Engineer: What surface does this 67-residue minibinder cover? Its target is the exodeoxyribonuclease 7 small subunit from a Gammaproteobacteria bacterium.

Target: MTSKKSVDLEKTLSDLEQIVEDLEDGQLSLEDAMKRFEEGVKLTRICQKTLKEAEQKVEILMKNSDDTVPFGTDEESEK

Starting binder: MSPAERRRYRELAEEARRLAEQFGQRDEAEEIVEVAREAIEEGIGLAEFLIRLLRILIRVIRRAAAQ

Co-folded model of the target and the binder:
């Protein structure tokens, strides 16, 4: 299963970019543009939460890697 | 611009601003506030206002996704 967070972000970007293009060209009514804008906001919030959770997992992994480096062997490595 | 329209623009900007802050992009959150202020003062139509907000949000999301 693909990562939902990256797919959701690309879908949100694509939807938002399409809304912008249609508004610039006069393709959407203001009512439809408002509805799609609100849908994009909701999707963006969901993606933000997903990215925040993934960021926290990466930070934990990086800290665990630092924490697991043997302290007593570093001097010997340098020599 | 009517009081109801000003309230609507501020509500839309507030939603967009909070999203930018949740992504940790405070410069863009401030830009959203300035865009809303300008739109209300100059009477910029809703469609152009939404375009400006969406372009800032797209930038916010792209920066977050690039990290």
């Amino acid at each position: 299963m693909t990562s939902k967070k990256s797919v959701d972000l690309e879908k949100t970007l694509s939807d938002l970019e399409q809304i912008v293009e249609d508004l610039e060209d006069g393709q959407l009514s203001l009512e439809d543009a408002m509805k799609r804008f609100e849908e994009g906001v909701k999707l963006t919030r969901i993606c933000q939460k997903t990215l925040k959770e993934a960021e926290q997992k990466v930070e934990i992994l990086m800290k665990n890697s630092d924490d697991t480096v043997p302290f007593g062997t570093d001097e010997e490595s340098e020599k | 611009m009517s009081p109801a329209e000003r309230r609507r623009y501020r509500e839309l900007a507030e939603e967009a601003r909070r999203l930018a802050e949740q992504f940790g992009q405070r410069d863009e959150a401030e830009e959203i506030v300035e865009v809303a202020r300008e739109a209300i003062e100059e009477g910029i139509g809703l469609a152009e206002f939404l375009i400006r907000l969406l372009r800032i949000l797209i930038r916010v999301i792209r920066r977050a996704a690039a990290q």

Analyst: It covers a helical, largely hydrophobic face with polar edges. Binder helix 1 lies along target M34, F37, T44 and Q48. Helix 3 shares F37, covers target L13, V20 and L23, and forms salt bridges with target E17 and E24. All structures and binding outcomes here are computed, not measured.

Engineer: What happens with L53Y+L54M in binder helix 3?

Analyst: Predicted binding is greatly reduced, so the start remains the current lead. Both new side chains keep the leucines' target partners, including F37, and the methionine adds target L16. These contacts don't explain the drop.

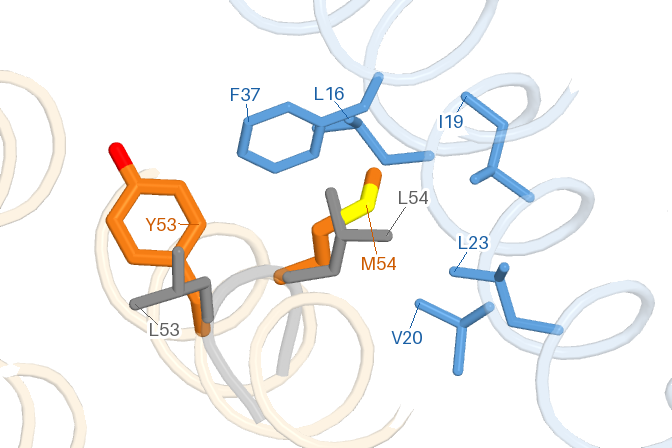
Binder swaps L53Y+L54M, with old side chains gray, new ones orange, and target L16, I19, V20, L23 and F37 blue. Dashes in these pictures mark polar contacts in a single prediction; the text goes by what most predictions agree on, which may be fewer bonds.

Engineer: And Q22A+F23W, in helix 1?

Analyst: It comes out behind in the prediction. Tryptophan extends the phenylalanine's coverage of target T44 and Q48 to C47 and L51, while position 22 loses its backbone hydrogen bond to target Q48. Covering more surface need not make a better design.

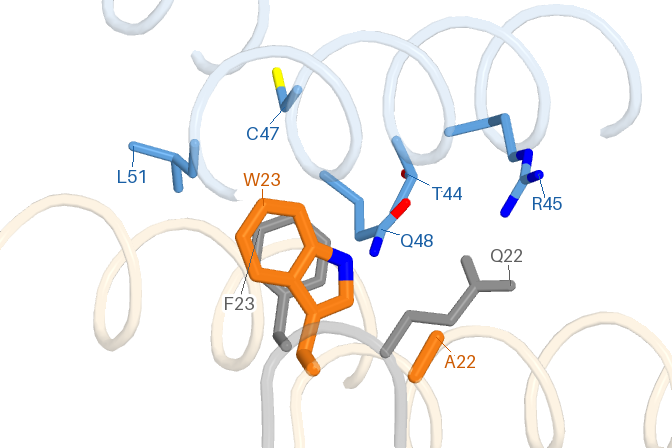
Q22A+F23W beside target T44, C47, Q48 and L51.

Engineer: How does I58Y+I61R fare?

Analyst: It is a far poorer predicted binder. The helix 3 isoleucines sit against target L13 and its neighbours, whereas this candidate has no reliable placement. A bulky ring and a charge may suit that aliphatic patch badly.

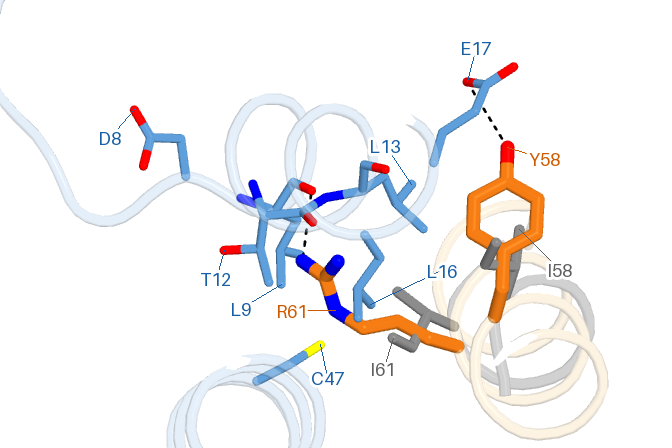
I58Y+I61R with target L9, L13, L16 and E17.

Engineer: What about L12F+I61K?

Analyst: Predicted binding falls sharply. In the current lead, binder L12 meets target M34 and F37, and binder I61 meets target L9, L13 and T44. The new arrangement is uncertain. Placing a charge among leucines is a plausible cause, though the larger ring at 12 could contribute.

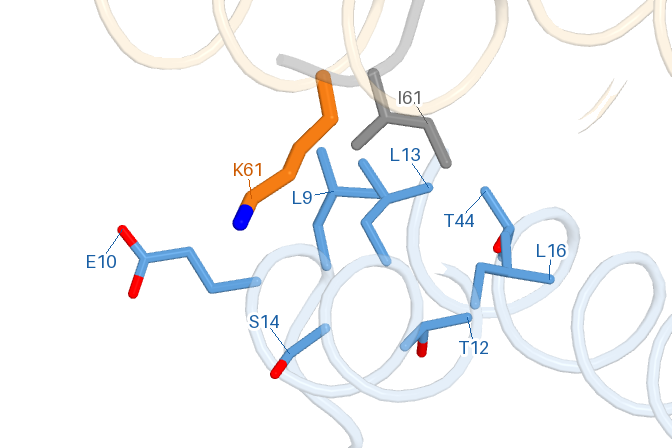
I61K among target L9, L13, L16 and T44.

Engineer: What does L50F+L57F do?

Analyst: It comes out ahead in the prediction and becomes the current lead. On helix 3, position 50 keeps target A33, M34 and F37, while 57 moves from target F37 to T44. Binder E15 also gains a salt bridge with target R45. The broad rings may fill this surface better, but neither swap can be credited alone.

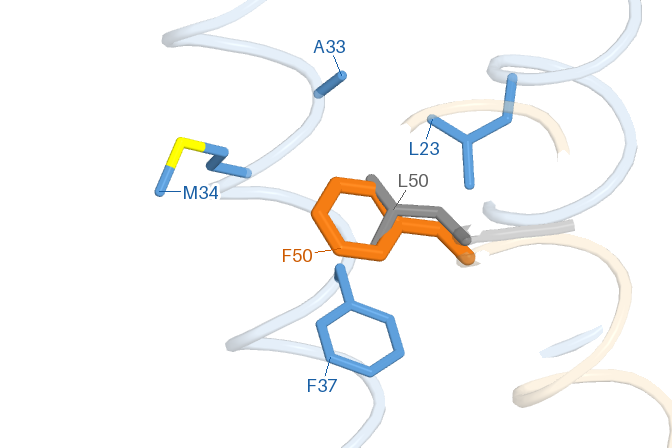
L50F with target L23, A33, M34 and F37.

Engineer: Building on that, L12I+L54R?

Analyst: This is a much poorer predicted binder, with no dependable bound arrangement. Before the swaps, binder L12 touches target F37, and binder L54 nestles among target I19, V20, F37 and G40. Those residues offer arginine no countercharge, which probably makes burial costly.

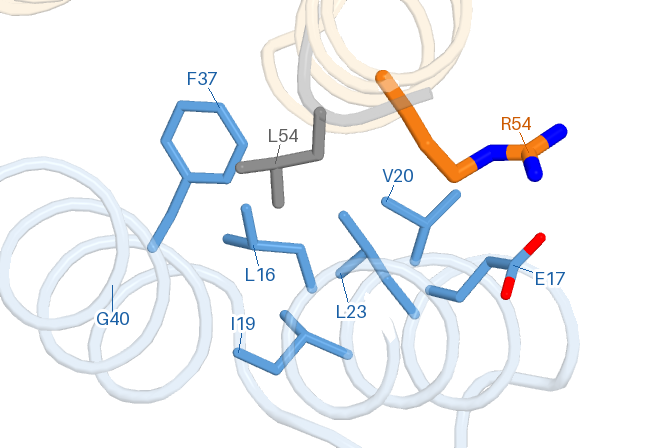
L54R amid target I19, V20, F37 and G40.

Engineer: How about R8I+F23M?

Analyst: Predicted binding is essentially unchanged, and the current lead stays. Position 8 has no consistent target partner either way. Methionine keeps target C47 and Q48 but loses T44, and binder Q22 loses its hydrogen bond, suggesting some tolerance here.

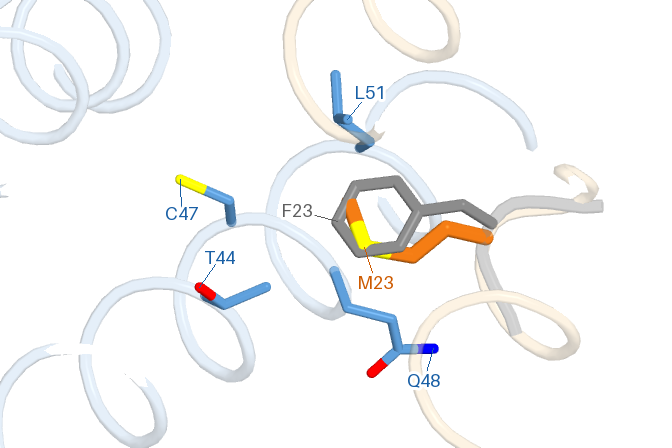
F23M near target T44, C47, Q48 and L51.

Engineer: And F50D+F57W?

Analyst: That candidate lands far behind in the prediction. Aspartate retains target F37 but gives up A33 and M34. Tryptophan stays on target T44 and adds a hydrogen bond to Q48. The cost of a carboxylate on a nonpolar patch likely outweighs any gain.

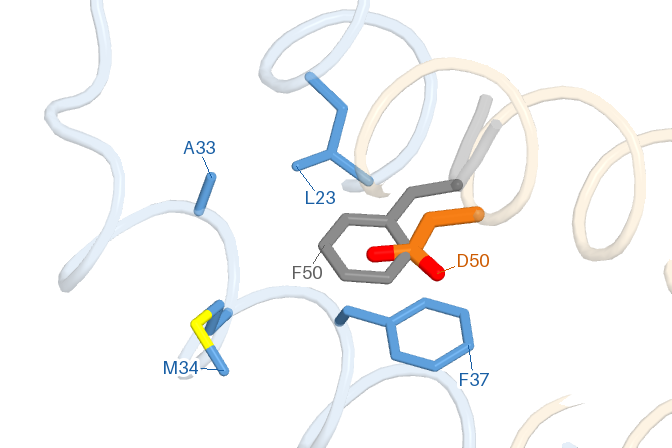
F50D beside target A33, M34 and F37.

Engineer: What comes of F50Y+L53V?

Analyst: It is about level in the prediction, so neither swap is kept. Tyrosine preserves the phenylalanine's contacts and adds target L23, while valine touches target F37 as leucine does. Keeping an aromatic ring at 50 may be what preserves the fit.

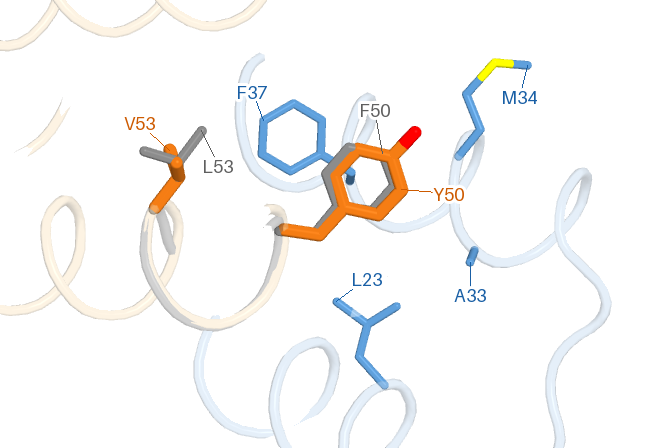
F50Y+L53V with target L23, A33, M34 and F37.

Engineer: Where does L46K+L54Q land?

Analyst: Far behind the current lead in predicted binding. Position 46 still meets target L30, and 54 keeps target I19, V20 and F37, losing G40. Glutamine reaches much the same place as leucine, but its amide may be poorly satisfied among nonpolar neighbours.

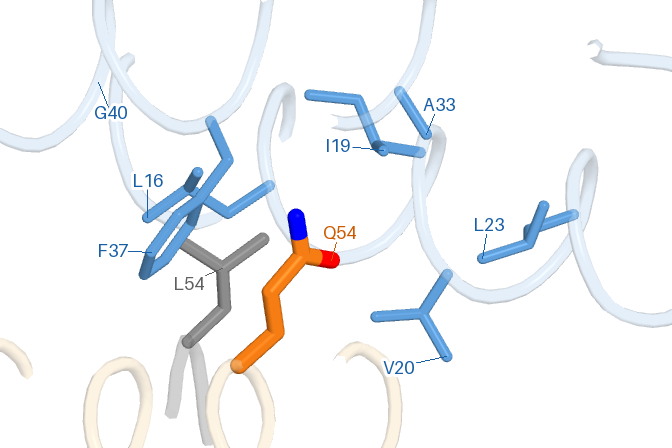
L54Q among target I19, V20, F37 and G40.

Engineer: What about R55V+I58F?

Analyst: Predicted binding is strongly reduced, and the binder cannot be placed with confidence. Valine cannot form binder R55's salt bridge with target E24, and phenylalanine may crowd target L16 and E17, where the isoleucine rests. Either could be responsible.

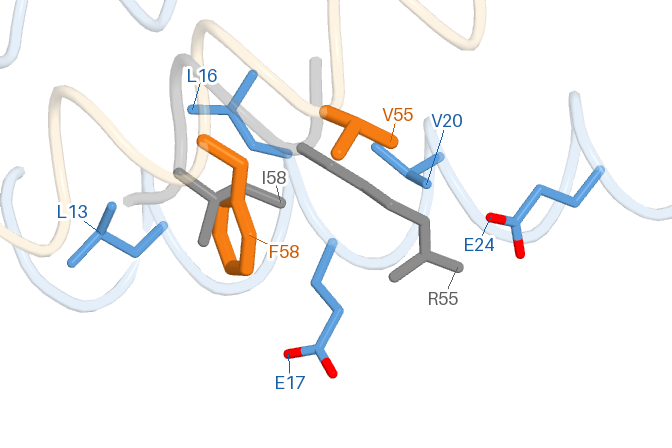
R55V+I58F facing target L16, E17, V20 and E24.

Engineer: How does F50V+I61H compare?

Analyst: It is a far poorer predicted binder, without a trustworthy docking position. It removes the ring from target A33, M34 and F37, and puts a polar side chain where isoleucine meets target L13, T44 and C47. Both patches may suffer.

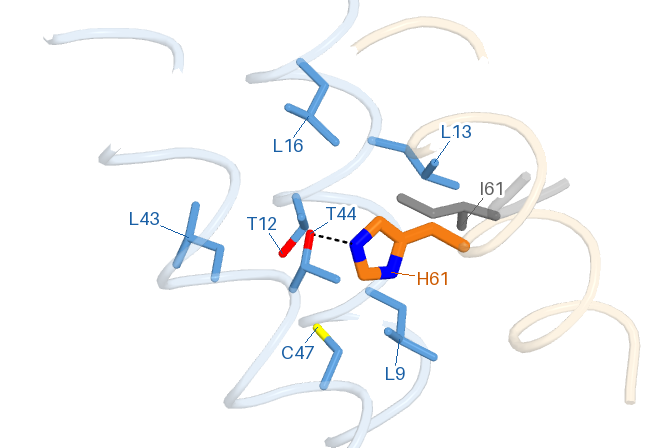
I61H near target L9, L13, T44 and C47.

Engineer: And Q22W+F50I?

Analyst: The prediction puts it a long way behind. Tryptophan reaches target L51, but the hydrogen bond to Q48 goes. Isoleucine holds target M34 while losing A33 and F37, so it seems an incomplete substitute for the ring.

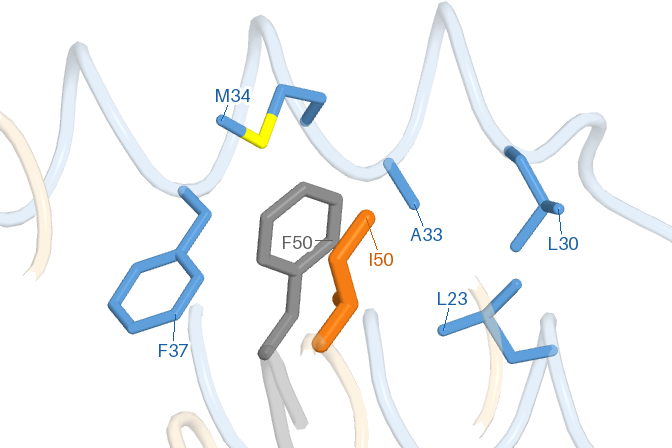
F50I with target L30, A33, M34 and F37.

Engineer: What happens with F50T+F57Y?

Analyst: Predicted binding is greatly reduced. Threonine leaves target A33, M34 and F37 for L23 and L30. Tyrosine adds target L16, F37 and V41 and hydrogen-bonds to T44, apparently without making up for the change at 50.

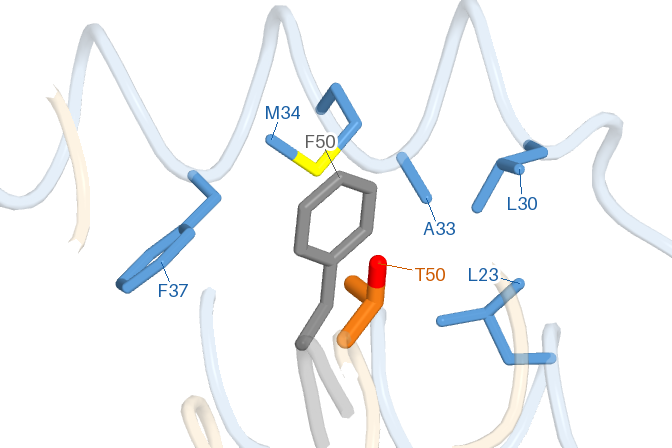
F50T alongside target L23, L30, M34 and F37.

Engineer: How about L19K+F50V?

Analyst: It comes out far behind in the prediction, and its contacts are too uncertain to describe. Binder L19, on helix 1, lies against target T44 and R45, so lysine could be repelled by that arginine. The missing ring at 50 is another possible cause.

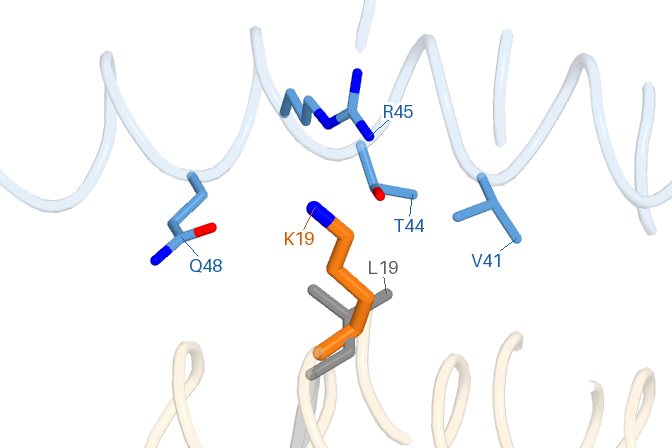
L19K beside target V41, T44, R45 and Q48.

Engineer: What does L54V+F57Y give?

Analyst: A much poorer predicted binder, with no convincing placement. Valine may be too short for leucine's spot between target V20 and F37, although the added hydroxyl at 57, a position facing target T44, could also matter.

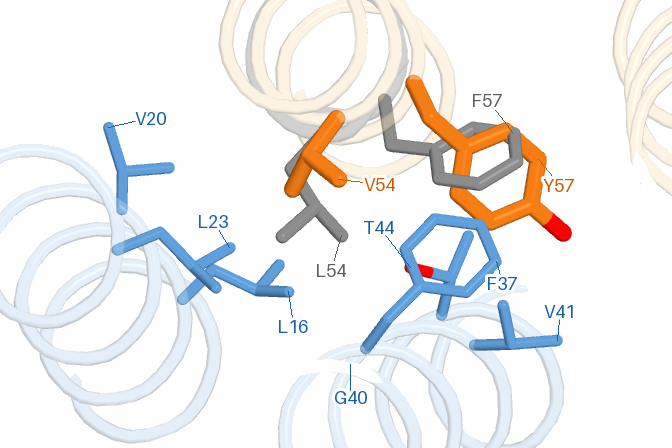
L54V+F57Y laid onto the earlier design's pose, with target V20, F37, G40 and T44.

Engineer: And Q22E+F23L?

Analyst: Predicted binding drops steeply. Position 22 trades its contacts with target Q48 for a salt bridge with R45. Position 23 keeps target Q48 but loses T44 and C47. The new charge pair apparently cannot offset the lost packing.

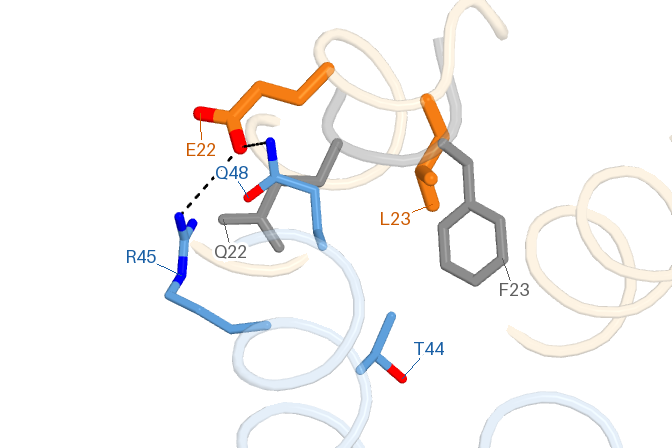
Q22E+F23L with target T44, R45 and Q48, the old binder laid onto the new pose.

Engineer: What about L12V+A47V?

Analyst: Predicted binding is improved, making this the current lead. Position 12 stays on target F37 with a smaller side chain. On helix 3, valine at 47 reaches target L23, where alanine has no lasting contact. That added hydrophobic packing may explain the gain, but neither swap appears alone.

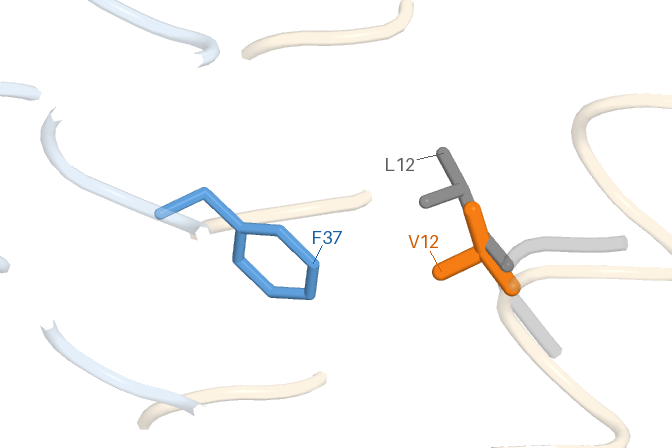
L12V next to target F37.

Engineer: Which design is best overall?

Analyst: The one carrying L12V+A47V+L50F+L57F. It is a far better predicted binder than the start, with a confidently modelled interface.

Final binder: MSPAERRRYREVAEEARRLAEQFGQRDEAEEIVEVAREAIEEGIGLVEFFIRLLRIFIRVIRRAAAQ

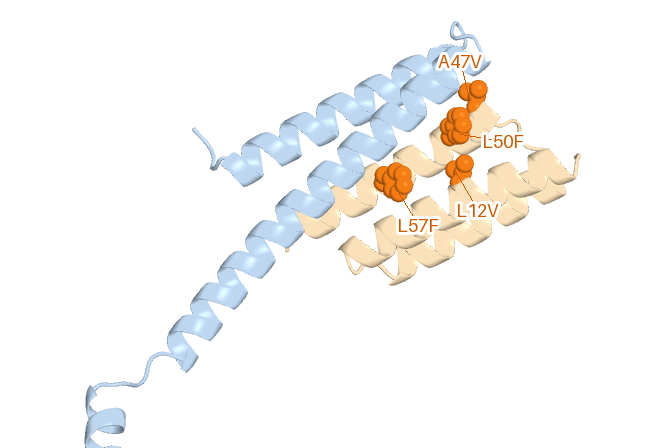
The whole final complex, with the target pale blue, the binder pale orange, and side chains that differ from the start as orange spheres.

Engineer: So what does this target want from a binder?

Analyst: The predictions favor a closely fitting hydrophobic face on helix 3. That means phenylalanine or tyrosine at 50 over target A33, M34 and F37, leucine at 54 by target V20, phenylalanine at 57 on target T44, and isoleucines at 58 and 61 around target L13. Valines at 12 and 47 are favored as a pair. On helix 1, binder L19 and F23 cover the region around target T44, with methionine apparently tolerated at 23. At the edges, the best design pairs binder E15, R55 and R62 with target R45, E24 and E17, respectively.

Since every candidate carries paired swaps, preferences at single positions are inferences. With that caution, the predictions favor avoiding charged or polar side chains at 54 and 61, even methionine or valine at 54, and aspartate or beta-branched residues at 50. They favor preserving the hydrophobic fit over gaining a hydrogen bond or salt bridge at its expense.